The target is a stress-response A/B barrel domain-containing protein from Hydnomerulius pinastri MD-312.

Target sequence: MASPTHALPPIIAMPIHHTVLLKLKQGVSLADIEKVKSSLFSLPSKIPAFTSAKAGKTIPHALDHGFDTGVIFEFKDEDALMNGYMPHKAHTDYAEETAQYIEGQSCIQPTST

Starting minibinder sequence: GEIEGYEVFISVDPRKGIVYALVFDPETETRRIFVLDLMPPPGLSPRTIRPYEREARRIIRREIREVLRAERQ

Folding the sequences together gives this model.
């Protein structure tokens, strides 16, 4: 390996947890709510960049402030998130197809490990 | 991280000053969402995010001990 003597160790290739929280519009039918959730939960099977996903039954809590569901999507590094997931057709199709049902969405990557 | 046997994923939106957390109970395979508005000034650097994460962890630990563990029963 031609040594980039100024290269840092690969510490910057840390796993990325991409949190997605959804709040659905009032009046959206139960069928459409389940369609949105199923579409979101299906993304890991369609996009190779994923290393894991945590989705499942969400139990209401007083501090949830109206968010209906949440997932944690995991990627091996920032390149996988930004180049393997974000522009992937399955992700952009999901976003376009579901935007009409979503009142609010919060998508956050952790800033610390 | 992990708090009291629950998996906890905390994320900070520094522009909004809001902390979001997902708390996963591996025994019941259930999740709770926490949205904590800690009201920081906008434009915070990554270095200032740690106090909000720390405060959020304190709040979530209390909720686990006082509420969520009881719901496992």
């Amino acid at each position: 390996m031609a040594s980039p003597t100024h290269a840092l160790p690969p510490i910057i290739a840390m796993p990325i947890h991409h949190t997605v929280l959804l709040k659905l519009k009032q009046g959206v039918s139960l069928a459409d709510i389940e369609k949105v959730k199923s579409s979101l939960f299906s993304l890991p099977s369609k996009i190779p960049a994923f290393t894991s996903a945590k989705a499942g039954k969400t139990i209401p809590h007083a501090l949830d402030h109206g968010f209906d569901t949440g997932v944690i999507f995991e990627f091996k590094d920032e390149d996988a998130l930004m180049n393997g997931y974000m522009p992937h057709k399955a992700h952009t199709d999901y976003a376009e197809e579901t935007a009409q049902y979503i009142e609010g969405q919060s998508c956050i990557q952790p800033t610390s490990t | 991280g992990e708090i009291e046997g629950y998996e906890v994923f905390i994320s900070v939106d520094p522009r909004k000053g809001i902390v979001y957390a997902l708390v996963f109970d591996p025994e019941t395979e259930t999740r709770r969402i926490f949205v904590l508005d800690l009201m920081p000034p906008p434009g915070l650097s990554p270095r200032t995010i740690r106090p909000y994460e720390r405060e959020a962890r304190r709040i979530i630990r209390r909720e686990i001990r006082e509420v969520l563990r009881a719901e496992r029963q």

All structures and changes in binding described here are computational predictions, and none has been confirmed by measurement.

Candidate 1 combines E29A, I33F and E63D, and the predicted effect on affinity is detrimental. In the starting design, which is the initial baseline, binder Ile33 packs from strand 4 against target Leu21, Thr58, Asp64, Phe67 and Thr69. Binder Glu63 hydrogen-bonds to target His61, while binder Glu29 only grazes target Lys57. The variant has no reliable pose. A phenyl ring may crowd the site and aspartate may fall short of the histidine, but these effects cannot be separated.

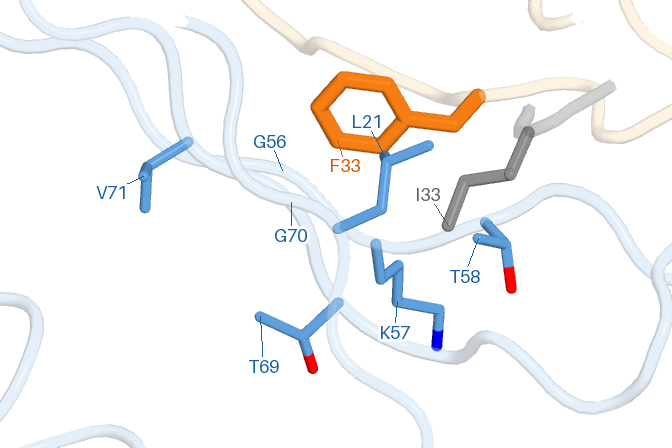
I33F near target Leu21, Thr58 and Thr69, with the old side chain in gray, the new one in orange and target residues in blue. Here and below, any dashes link polar atoms that lie close in one sampled model; the discussion ignores those that don't recur across predictions.

Candidate 2, L22H with R32L, is a predicted loss for binding. Binder Leu22, on strand 3, normally rests on target Gly70, Val71 and Ile72, and binder Arg32 lies against target Ile59 and His61. No convincing complex emerges. A polar imidazole plausibly suits the nonpolar patch less well than leucine, although R32L may also contribute.

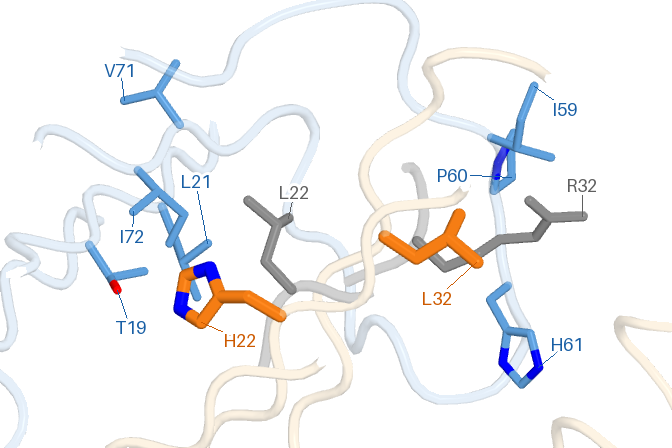
R32L and L22H, overlaid on the baseline pose, with target Leu21, Ile59, His61, Val71 and Ile72.

Candidate 3, the R31Q variant, is predicted to bind much more strongly than the baseline. Binder Arg31, on strand 4, packs against target Lys54 and Ala55 and hydrogen-bonds to their backbone. Gln31 instead bonds to Thr58 and the backbone of Gly56 and Gly70, while keeping the main-chain pairing with target Lys57 and Ile59. The shorter, neutral amide can both donate and accept hydrogen bonds, which probably fits this polar niche better.

Nearby, binder Leu22 and Phe24 gain packing on target Leu21 and Gly56, respectively, and binder Glu29 pairs with the backbone of target Lys57. Binder Tyr20 loses target Ile108, and binder Glu63 loses target His61. R31Q is carried into the new baseline.

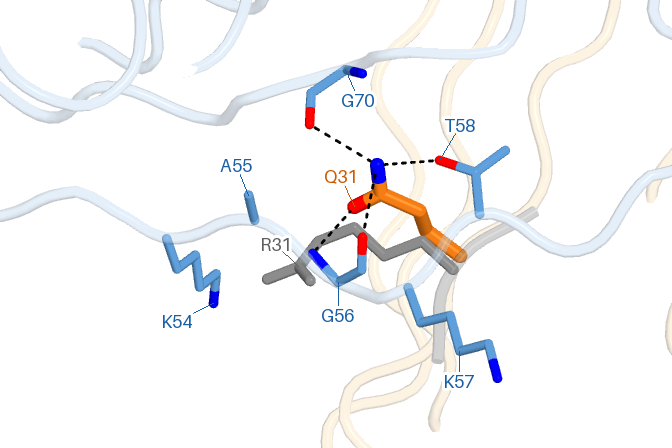
R31Q with target Lys54, Ala55, Gly56, Thr58 and Gly70.

When F34I and I59L are modeled in candidate 4, the stability of the complex is essentially unaffected. Binder Ile34 covers target His61 and Leu63 as Phe34 does, suggesting that an aromatic ring is unnecessary here. In helix 1, binder Ile59 only brushes target Leu63, and its replacement makes no lasting contact. Binder Glu63 regains target His61, while binder Ile33 loses its backbone hydrogen bond to that residue. The baseline is retained.

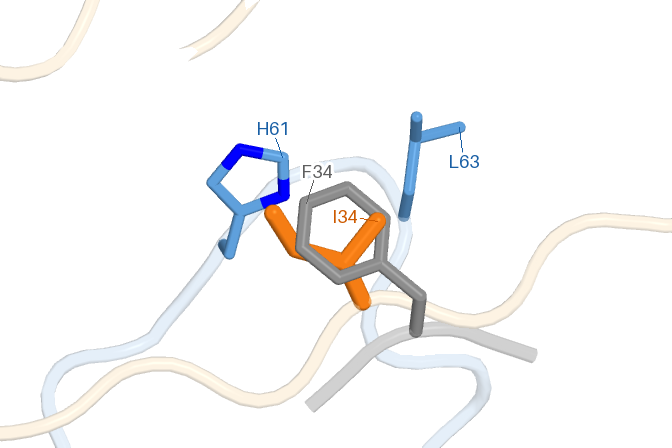
F34I beside target His61 and Leu63.

Candidate 5 carries S11Y, I33V and F34I, with no effect on affinity expected. On binder strand 2, Tyr11 packs on target Ile108 as serine does, and binder Ile34 again preserves its contacts. The smaller binder Val33 keeps target Leu21 and Phe67 but gives up Thr58, His61, Asp68 and Thr69. The retained hydrophobic contacts may be the ones that matter most, although gains elsewhere, including binder Leu22 on target Val71, could mask a cost. None of these mutations is kept.

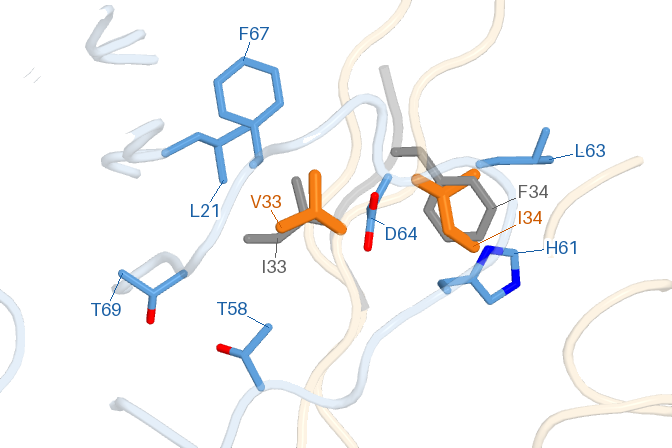
I33V and F34I with target Leu21, Thr58, His61, Leu63 and Phe67.

Candidate 6, L22R alone, is a large predicted loss for binding. In the baseline, binder Leu22 sits among target Thr19, Leu21, Gly70 and Ile72, and with arginine the model cannot place the binder confidently. Burying a long, charged side chain on this mostly nonpolar sheet is the likely penalty, consistent with the result for the histidine-containing candidate 2.

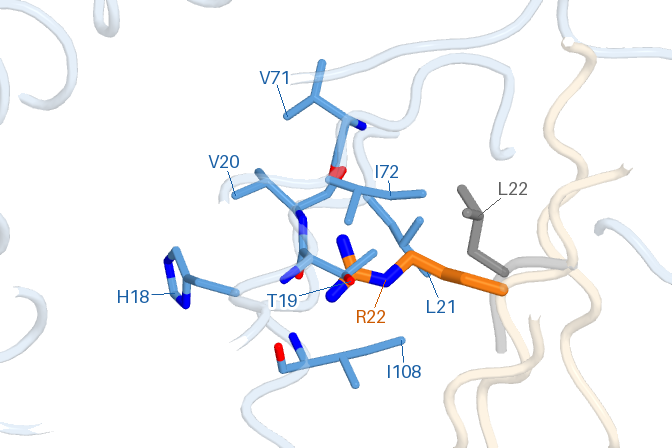
L22R, overlaid on the baseline pose, among target Thr19, Leu21, Val71 and Ile72.

Candidate 7, the F9E/I33Q variant, is expected to bind far more weakly than the baseline. Binder Phe9, on strand 2, covers target His17, Ile72 and Ile108, and binder Ile33 covers target Leu21 and Phe67 among others. The variant yields no dependable pose. Both mutations put polar groups on largely hydrophobic surfaces, where shedding water is costly, so either or both could be responsible.

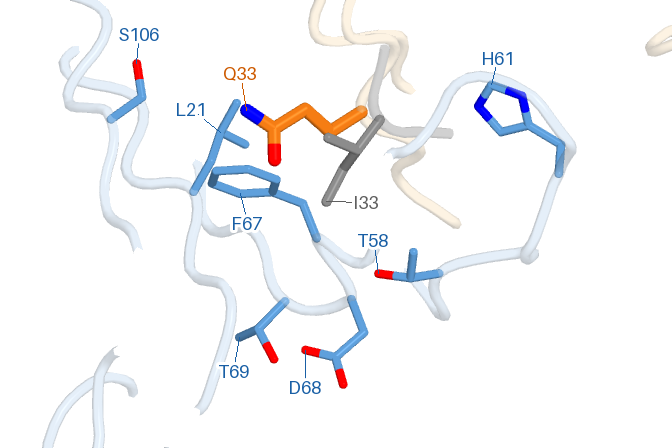
I33Q, overlaid on the baseline pose, near target Leu21, Thr58, Phe67 and Thr69.

Modeling F9I in candidate 8 leaves the complex about as stable as before. Binder Ile9 holds on to target Ile72 but no longer reaches His17 or Ile108, and binder Ile33 loses target Asp68. Nonpolar cover over Ile72 therefore appears sufficient at position 9, without the wider reach of a ring. Phe9 stays in the baseline.

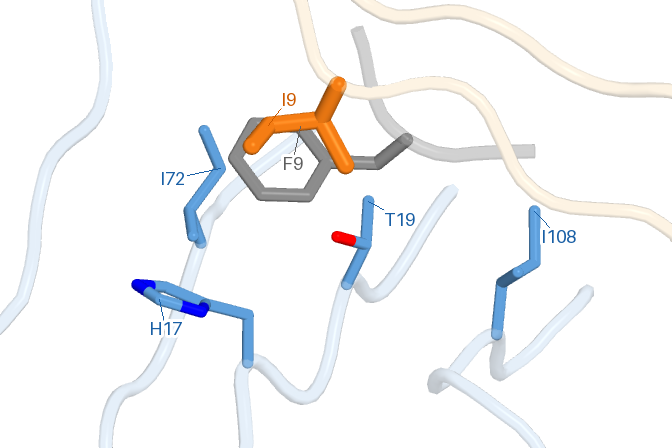
F9I with target His17, Thr19, Ile72 and Ile108.

Candidate 9 pairs E7F with T30Q, and no effect on affinity is expected. Binder Glu7 forms a salt bridge with target Lys54, whereas Phe7 finds no steady partner. Binder Gln30 packs on target Ile59 just as threonine does. The salt bridge seems to contribute little, as is common for ion pairs exposed to water. Neither mutation is adopted.

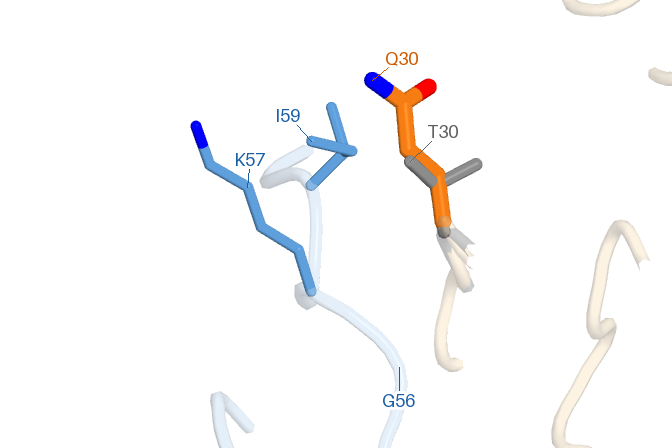
T30Q near target Gly56, Lys57 and Ile59.

Candidate 10, E7D with L22I, is predicted to be binding-neutral. Binder Asp7 maintains the salt bridge to target Lys54 despite its shorter reach. Binder Ile22 trades target Thr19 for Val71 and keeps Leu21, Gly70 and Ile72. Position 22 thus seems to accept a change in branching provided the side chain remains aliphatic. The baseline is unchanged.

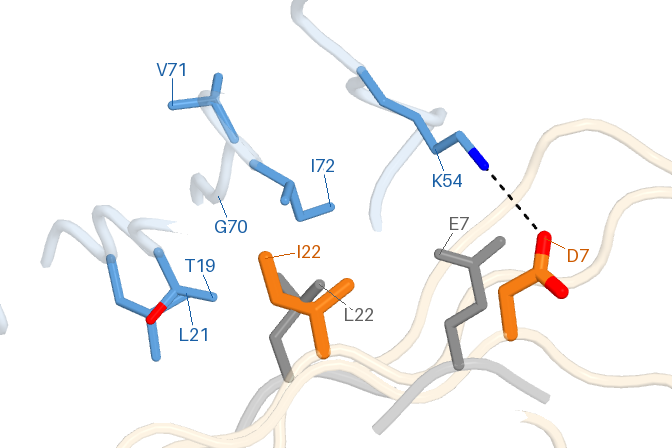
L22I and E7D with target Leu21, Lys54, Gly70, Val71 and Ile72.

Candidate 11, the L22K/F24Y/V35I variant, is predicted to show much weaker binding than the baseline. Besides the nonpolar contacts of Leu22, the mutations affect binder Phe24, which lies on target Lys54, Gly56 and Ile72, and binder Val35, which packs on target His65 and Phe67 and bonds through its backbone to Leu63 and His65. No trustworthy pose is obtained. Lysine is the leading suspect because it repeats the positive charge of L22R, but the other mutations are not cleared by this result.

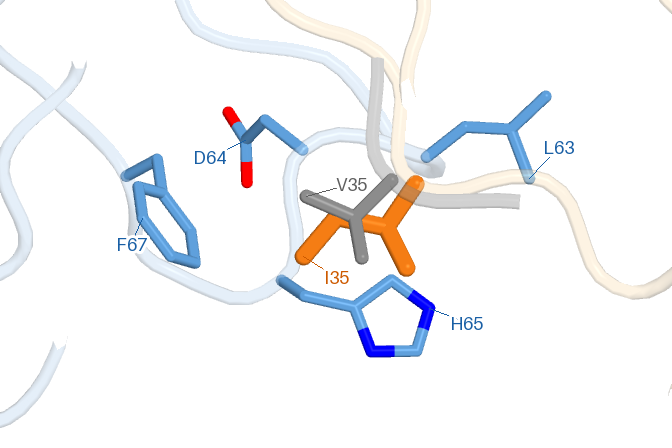
V35I, overlaid on the baseline pose, beside target Leu63, Asp64, His65 and Phe67.

When Q31Y and I33V are modeled in candidate 12, the complex is strongly destabilized, and the binder has no well-defined placement. Since Val33 is tolerated in candidate 5, suspicion falls mainly on Tyr31. A rigid ring probably cannot fit where binder Gln31 tucks against target Gly56 and Thr58, nor reproduce the amide's hydrogen bonds.

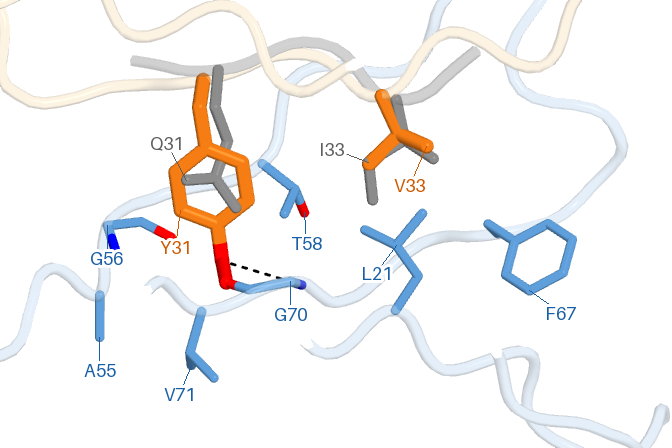
Q31Y and I33V with target Leu21, Gly56, Thr58, Phe67 and Gly70.

Candidate 13 introduces F24Q, Q31F and V35Y, and the predicted effect on affinity is severely detrimental. The mutations remove the binder's ring from target Ile72, remove the amide that bonds to target Gly56, Thr58 and Gly70, and add bulk beside target His65 and Phe67. The pose is again unresolved. This agrees with aromatic residues being unsuitable at position 31, although no single mutation can be blamed.

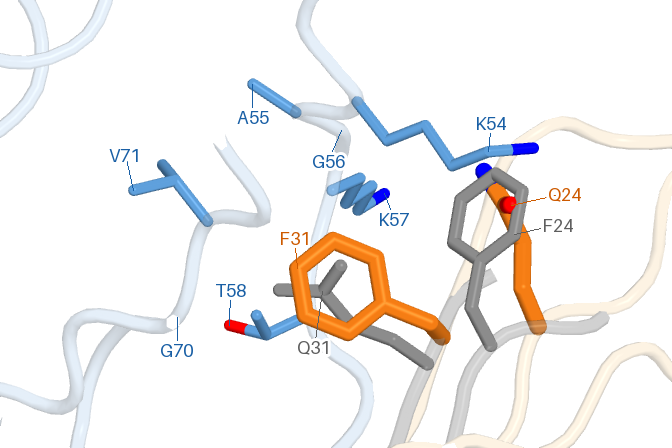
Q31F and F24Q with target Lys54, Gly56, Thr58 and Gly70.

Candidate 14, F9W, is binding-neutral in the prediction. Binder Trp9 keeps target His17 and Ile72 and exchanges Ile108 for Pro110. Together with F9I, this suggests a roomy site that accepts hydrophobic side chains of different sizes without rewarding extra bulk. Phe9 is retained.

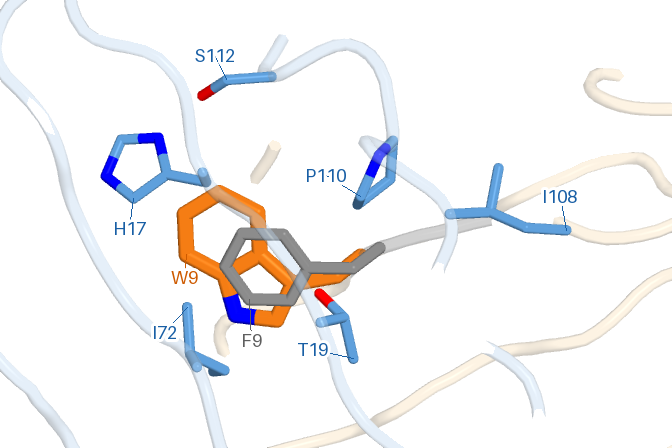
F9W with target His17, Ile72, Ile108 and Pro110.

Candidate 15, the S11G/I18K/F24Y variant, is expected to bind more strongly than the baseline. Binder Tyr24 keeps the packing of phenylalanine on target Lys54, Gly56 and Ile72, which further implicates the other mutations in candidate 11. Binder Lys18 just reaches target His65, where isoleucine has no steady contact. Binder Gly11 largely withdraws from target Ile108 and binder Tyr20 regains it, perhaps using the vacated space, while binder Ile33 loses target Asp68. These modest shifts do not identify the source of the gain. All three mutations enter the baseline.

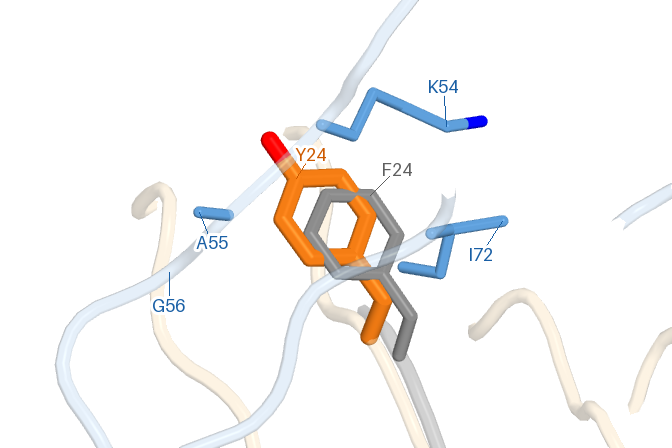
F24Y with target Lys54, Ala55, Gly56 and Ile72.

When M39P and I49V are modeled in candidate 16, the complex is stabilized. Neither binder position, 39 in a loop or 49 in helix 1, contacts the target steadily before or after mutation. Elsewhere, binder Val35 gains a backbone hydrogen bond to target His65 that the current baseline lacks, and binder Lys16 loses one to the backbone of target Gln105. Proline may stiffen the loop following strand 4, but the contacts do not clearly explain the improvement. Both mutations are kept.

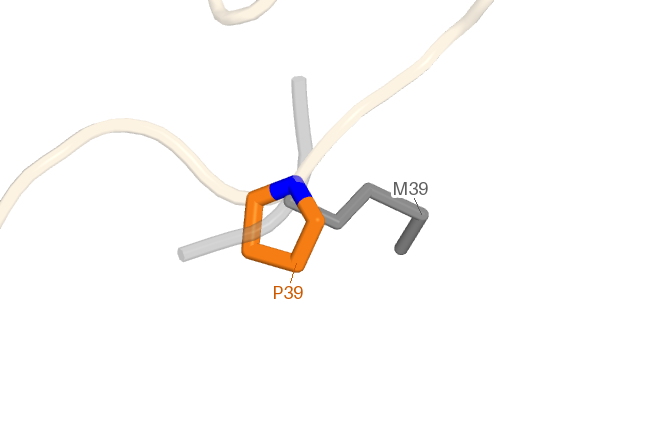
M39P, with no target residue close enough to be drawn.

Candidate 16 is the best design overall. It carries S11G, I18K, F24Y, R31Q, M39P and I49V, has a confidently modeled interface, and is predicted to bind far better than the starting design.

Final sequence: GEIEGYEVFIGVDPRKGKVYALVYDPETETQRIFVLDLPPPPGLSPRTVRPYEREARRIIRREIREVLRAERQ

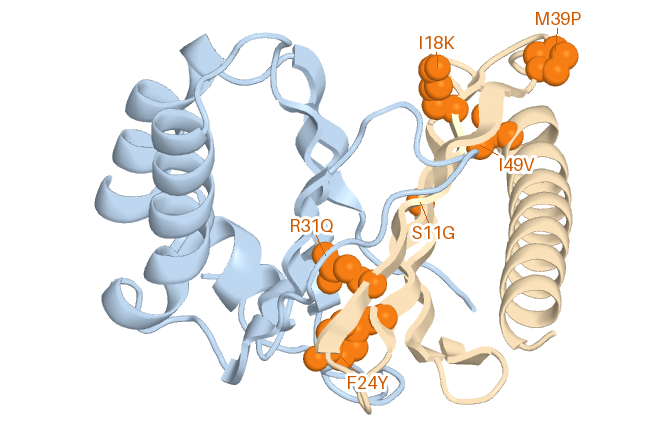
The final complex, with the target in pale blue, the binder in pale orange and side chains that differ from the start as orange spheres.

For this target, the predictions favor a binder whose strand 4, at residues 29 to 35, pairs through its backbone with the target loop from Lys57 to His65. The clearest side-chain preference is glutamine at binder position 31, bonding to target Gly56, Thr58 and Gly70. Arginine is inferior there, and both variants with an aromatic residue fare very poorly.

Around this polar anchor, the models favor hydrophobic cover of the target's sheet and adjoining loop. Leucine or isoleucine at binder position 22 and isoleucine or valine at 33 serve target Leu21, Ile72 and Phe67, supported by binder Tyr20 and Val35. Binder position 9 accepts phenylalanine, isoleucine or tryptophan over target Ile72, position 24 accepts phenylalanine or tyrosine beside target Gly56, and position 34 accepts phenylalanine or isoleucine against target His61 and Leu63. The salt bridge from binder position 7 to target Lys54 appears optional.

The predictions argue most directly against positive charge at binder position 22. On the weaker evidence of combined mutations, they also discourage rings at 31 and 33, histidine at 22, and polar replacements at 9 and 33.